Designing a minibinder for L-rhamnose mutarotase

A tyrosine at the start of a helix is the landmark of this site on L-rhamnose mutarotase from Eubacteriales. The neighbouring surface mixes acidic and hydrophobic side chains and includes a loop with accessible backbone. The starting design is a 77-residue minibinder that meets it with its helices and the loops between them.

Target sequence: MRIGRVVKVKADMKERYKQLHAKPWAEVTKAIHDCNIKNFSIYLKGELLFSYFEYIGDNYAQDMKALDELTKDWLKETDQCQEPVEGALEGELWSVMEEVFYQE

Starting binder: QPSLSREERLARLRARRREIVRRGEEKFGPGAADYFAALAERARENPEKVSRLGDPEEIIELARQYRQVQAAIERLQ

Structure prediction before any mutation:
């Protein structure tokens, strides 16, 4: 399962966001791997953050619940830097984008 | 119907909750009920930051339906 998503970074939090991701916490890196997430990257342009990852597991709901729990403190730090894009669905922080092209 | 008893309304809401969970498990595997409950708790903490990981839209929709139904059940209990 391929996931492309977008969020806004708060203008005064860009440097903090980049600092956090330059040295991610070891437990976060492990949790991402253990929850079957692969090829995870994040891109910044202007005040937009784009990210891509692949979920390669067999039990999405269980793995995402585990990931949310295992990264709870990390997400507190990154949530402070982020806000929903205009037009986000109710309750969305990261908005999932439609895949309009894929080539293996 | 407007004339449904409290018990009948609870039964319909619980059936709706089961169907939401069944759909979630069919598409996203076992643990959908636990994930929806976790997202419902997240919504109580911060209604703007519920899907923090960028879930597929069907999960977001099912999770939203789940917490609406759960809140309605809690009001009737």

All structures and binding effects here are computed, and none is measured. Mutations are always in the binder, and each mutant is compared with the reference, the best design so far.

Problem: What happens when the loop glycines at 29 and 54 are replaced by G29R and G54A?

Solution: The mutant is less likely to bind, by the model. In the reference, Gly29 grazes the target's Asn59 and Ala61, while Gly54 lies near its Arg5, Trp94 and Val96. The mutant cannot be placed with confidence. These loops may need glycine's small size or flexibility, though either mutation could be responsible.

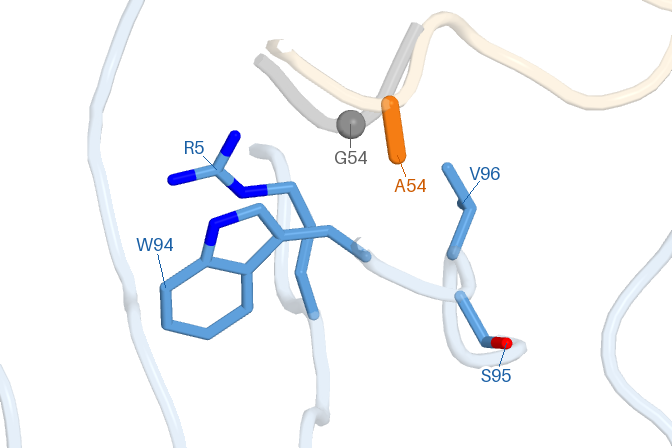
G54A near the target's Arg5, Trp94 and Val96, with the old side chain gray, the new one orange and target residues blue, as in all close-ups. The close-ups each come from a single predicted structure, whose polar contacts are dashed; a bond that most other predictions lack is treated as absent in the text.

Problem: How do the adjacent loop mutations L53I and G54R fare?

Solution: They are predicted to diminish binding. Leu53 rests against the target's Leu67, Asp68 and Leu75, and its backbone hydrogen bonds to Arg5. No reliable arrangement emerges for the mutant. Isoleucine's branching may fit poorly, or a bulky, positive arginine at 54 may be unwelcome beside the target's Arg5.

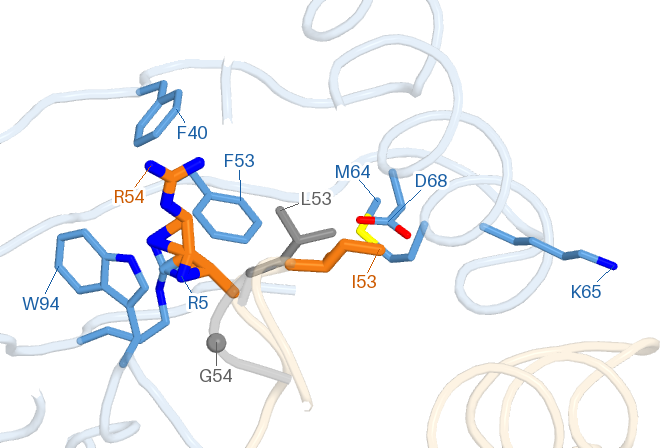
G54R and L53I with the target's Arg5, Met64, Asp68 and Trp94.

Problem: What about P47Q and R52V, in the same loop?

Solution: The model makes binding less likely. Pro47 only brushes the target's Gly91, but Arg52 forms salt bridges with its Asp68 and Asp79 and lies against Leu75 and Leu93. Valine cannot form such bridges, and glutamine may loosen the loop. With the mutant's position uncertain, the cause remains open.

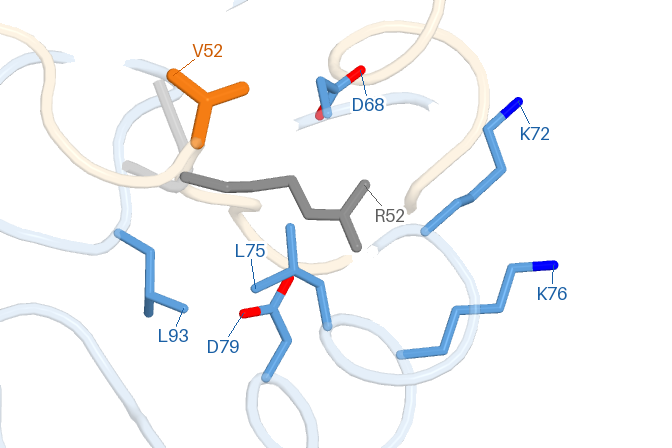
R52V with the target's Asp68, Leu75, Asp79 and Leu93.

Problem: What do glutamines do in helix 1 and the following loop, as F28Q and P30Q?

Solution: Predicted binding diminishes. Phe28 packs against the target's landmark Tyr60 and makes backbone hydrogen bonds with Tyr60 and Ala61, while Pro30 touches its Asn59. The mutant has no dependable docked structure. Losing the aromatic ring is a plausible cause, but it is not tested alone here.

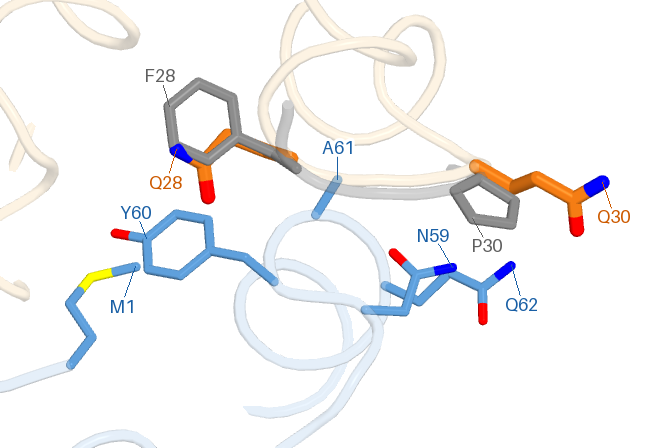
F28Q and P30Q beside the target's Asn59, Tyr60 and Ala61.

Problem: What if the long loop takes aromatic rings through K49F and D55Y?

Solution: This mutant is less likely to bind, according to the model. Lys49 hydrogen bonds to the backbone of the target's Asp79 and touches Leu93, although it also sits near the like-charged Lys10. Asp55 hydrogen bonds to the target's Tyr60. The rings get no trustworthy placement, so contacts cannot say which one is at fault.

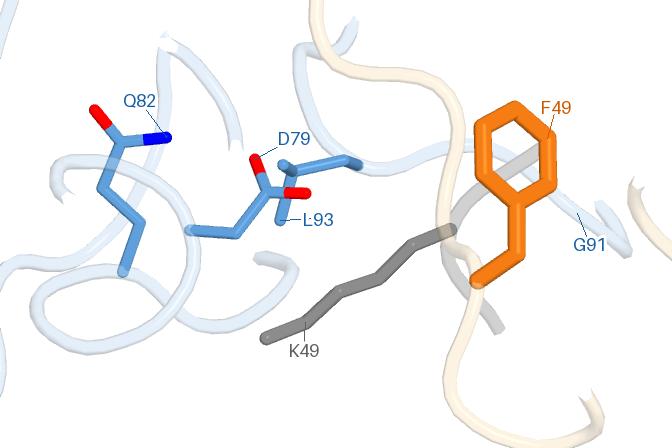
K49F, laid onto the earlier design's pose, with the target's Asp79, Gln82, Gly91 and Leu93.

Problem: How does F28Q behave alongside R52H?

Solution: The pair is predicted to diminish binding. Glutamine again removes the ring against the target's Tyr60, and histidine is shorter than arginine and mostly neutral, a poor substitute in bridges to its Asp68 and Asp79. The complex is too uncertain to separate these effects.

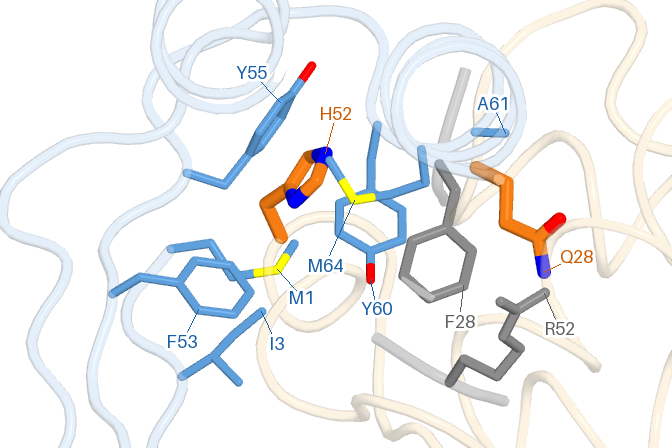
R52H and F28Q, laid onto the earlier design's pose, with the target's Tyr60, Ala61 and Met64.

Problem: What does the single loop mutation L53E do?

Solution: It makes binding less likely in the model. Leucine's place against the target's Leu67, Asp68 and Leu75 gives way to no well-defined binding mode. The likely reason is that glutamate brings a negative charge into a largely hydrophobic spot next to an aspartate.

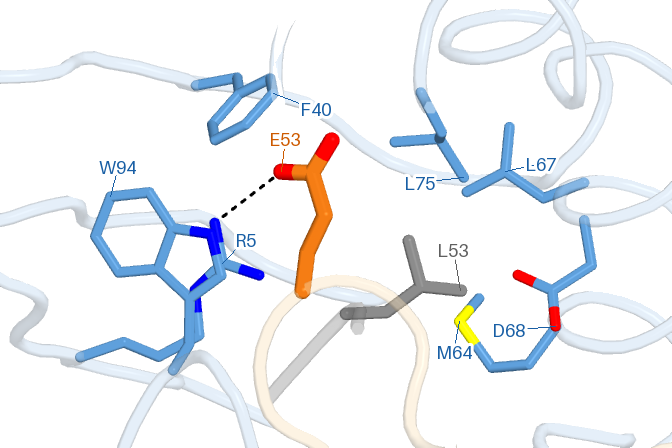
L53E among the target's Arg5, Leu67, Asp68 and Leu75.

Problem: What follows from K49Y in the long loop and I60H in helix 3?

Solution: Together they are predicted to boost binding, and this mutant becomes the reference. Tyr49 gives up lysine's bond to the target's Asp79 and its closeness to Lys10, and lies against Pro84 and Leu93. His60 keeps isoleucine's contact with the target's Glu92, reaches Leu89 and hydrogen bonds to the backbone of Glu90. The binder's Arg52 loses its bridge to Asp68. Reduced repulsion and new contacts may both help. Since a ring can fit at 49, the earlier K49F result may owe more to D55Y.

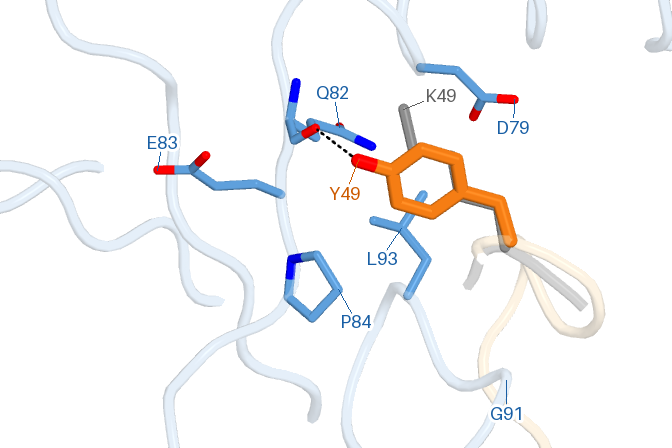
K49Y with the target's Asp79, Pro84, Gly91 and Leu93.

Problem: How does helix 2 respond to A32N and A38Q?

Solution: Predicted binding falls sharply. Ala32 skims the target's Ala61 and Ala38 sits against its Lys65, whereas the mutant finds no convincing position. The helix may lie too close to the target for larger polar side chains at one or both sites.

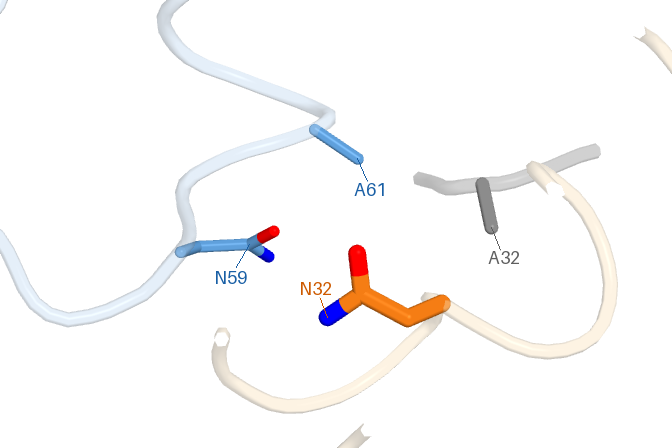
A32N near the target's Asn59 and Ala61.

Problem: What is the effect of P30S, in the loop before helix 2?

Solution: By the model, the mutant is far more likely to bind, and it is the new reference. Proline only leaned on the target's Asn59. Ser30 hydrogen bonds to it through both backbone and side chain, and the backbone of the binder's Gly31 joins in. Arg52 stops packing against the target's Asp79 but keeps that salt bridge. Serine offers a backbone NH, which proline lacks, and a short hydroxyl side chain, which probably explains the gain. Glutamine has the NH too, but was tried only alongside F28Q.

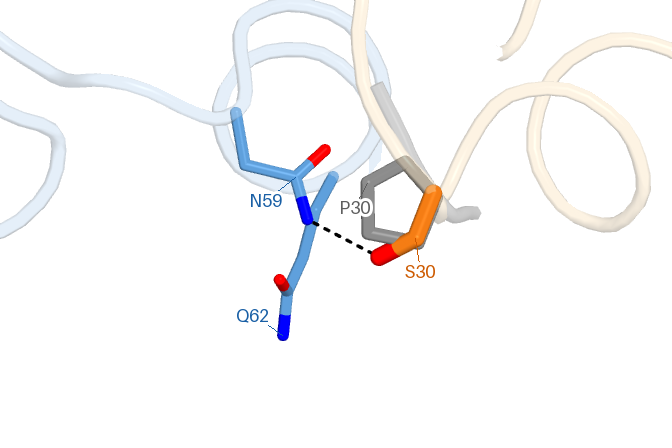
P30S with the target's Asn59 and Gln62.

Problem: What happens with R52D and L53Y in the long loop?

Solution: The model predicts a boost in binding, so both are carried forward. Tyr53 retains leucine's contacts, extends to the target's Met64 and hydrogen bonds to Thr71. Asp52 still touches the target's Leu75 and gains a backbone bond with Trp94, but trades the salt bridge to Asp79 for a like-charge encounter.

Nearby, the binder's Asp55 stops packing on Tyr60 and makes a backbone bond to the similarly charged Glu92. Pro56 reaches the target's Val96, and His60 loses its bond to Glu90. Better filling at 53 may outweigh the repulsion, though neither mutation is isolated. Arginine is evidently dispensable at 52 in this setting.

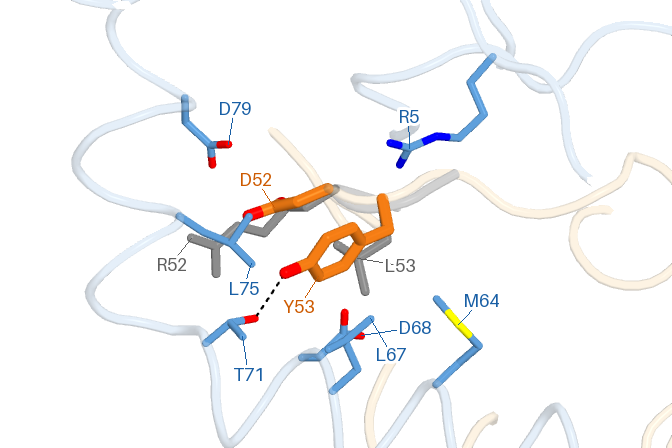
L53Y and R52D with the target's Met64, Leu67, Thr71, Leu75 and Asp79.

Problem: What does F28L do in helix 1?

Solution: It is predicted to diminish binding greatly. Leu28 keeps the backbone bonds to the target's Tyr60 and Ala61 and packs against both. Yet the binder's Ser30 and Gly31 lose their backbone bonds to Asn59, and Ser51 loses its bond to Gly91, although His60 regains Glu90. The phenylalanine ring probably sets how the surrounding loops sit, which also fits both F28Q mutants.

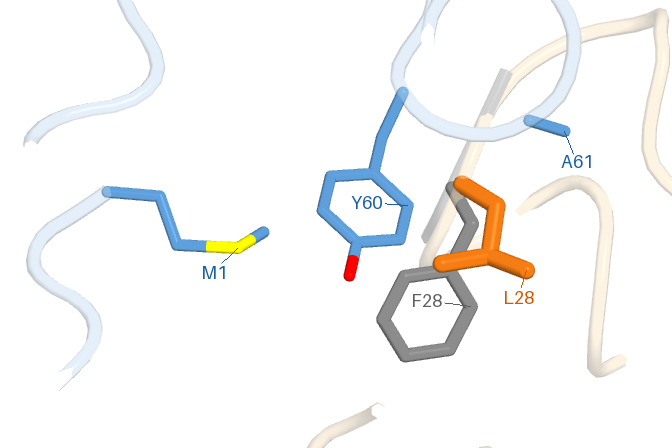
F28L with the target's Met1, Tyr60 and Ala61.

Problem: How do Y35F in helix 2 and H60M in helix 3 fare?

Solution: Binding becomes less likely in the model. Tyr35 lies across the target's Ala61, Met64 and Lys65, but Phe35 keeps only Ala61. His60 touches the target's Leu89 and hydrogen bonds to Glu92, whereas methionine hardly reaches Glu92. The binder's Asp55 shifts from Glu92 toward Tyr60, Pro56 leaves Val96, and Tyr49 picks up Glu92. Each mutation removes a polar group and loses contacts, so either may contribute.

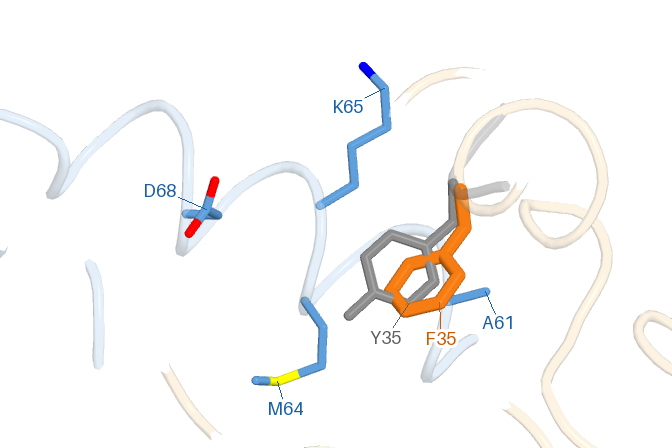
Y35F with the target's Ala61, Met64, Lys65 and Asp68.

Problem: What comes of R18A in helix 1 with D55L in the long loop?

Solution: Predicted binding is essentially unchanged, and the reference stays. Position 18 has no lasting target contact in either form. Leu55 only grazes the target's Glu92 and Val96, losing aspartate's bonds to Tyr60 and Glu92 but also its repulsion from Glu92. These effects may cancel. The binder's Pro56 and Glu57 lose contacts, and His60 moves its hydrogen bond from Glu92 to Glu90.

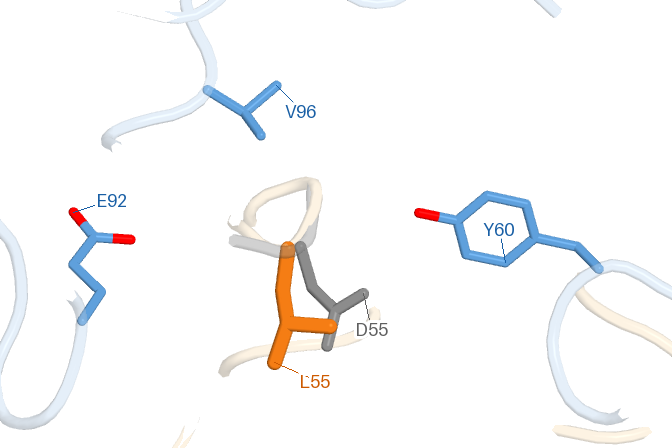
D55L with the target's Tyr60, Glu92 and Val96.

Problem: What does D55Y do on its own?

Solution: The mutant is less likely to bind, by the model. Tyr55 loses aspartate's hydrogen bonds and makes only glancing contact with the target's Tyr60 and Val96. The binder's Pro56 leaves Val96, and His60 loses its bond to Glu92. Leucine sheds similar contacts without a net penalty, so the ring's bulk may be the problem.

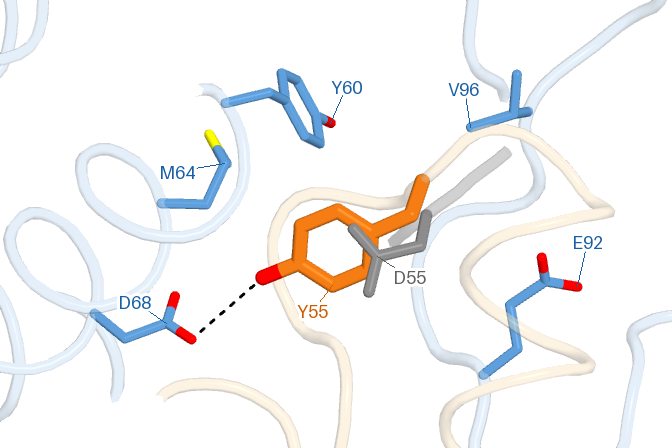
D55Y with the target's Tyr60, Glu92 and Val96.

Problem: What about D55E in the loop with I59M in helix 3?

Solution: The combination is predicted to boost binding and becomes the reference. Glu55 loses the bond to the target's Tyr60, but keeps the backbone bond to Glu92 and packs against it without the close like-charge encounter. Met59 extends isoleucine's contact with the target's Tyr60 to Ala61. The binder's Tyr35 gains a hydrogen bond to Asp68, while Pro56 and Glu57 let go of Val96 and Leu89. Longer, flexible side chains may fit better, though the credit cannot be divided.

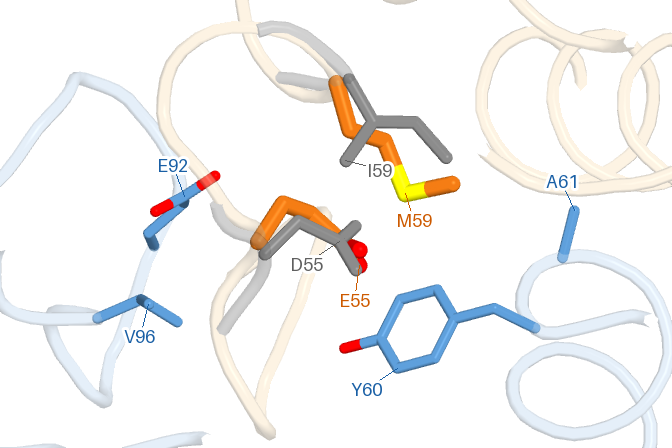
D55E and I59M with the target's Tyr60, Ala61, Glu92 and Val96.

This last reference is the best design overall, carrying P30S, K49Y, R52D, L53Y, D55E, I59M and I60H. The model places it confidently and finds it far more likely to bind than the start.

Final binder: QPSLSREERLARLRARRREIVRRGEEKFGSGAADYFAALAERARENPEYVSDYGEPEEMHELARQYRQVQAAIERLQ

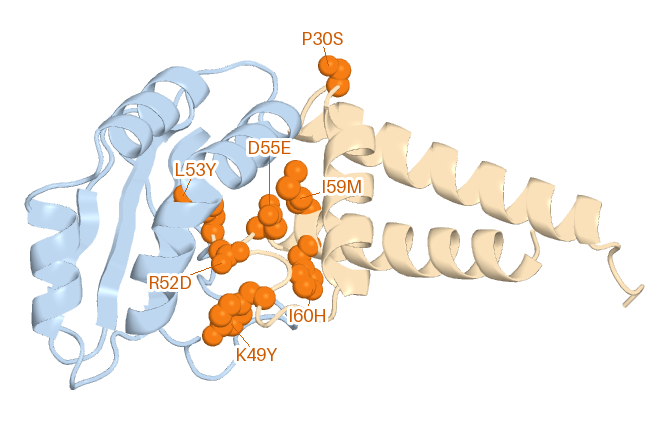
The final complex, with the target pale blue, the binder pale orange and side chains that differ from the start as orange spheres.

So what does this target want? The predictions favor phenylalanine at binder position 28 against the target's Tyr60, and serine at 30 bonding to its Asn59. Single mutations support both choices. They also favor a large, uncharged side chain at 53, with tyrosine covering the target's Met64, Leu67 and Leu75 and bonding to Thr71. The binder's backbone from 50 to 52 pairs with the target's Gly91, Leu93 and Trp94.

On evidence from paired mutations, the predictions favor tyrosines at binder positions 35 and 49, histidine at 60 near the target's Glu92, and flexible glutamate and methionine at 55 and 59. Position 52 need not be positive. They argue against leucine or glutamine at 28, glutamate at 53 and tyrosine at 55, and, less certainly, against enlarging the binder's Gly29, Gly54, Ala32 or Ala38.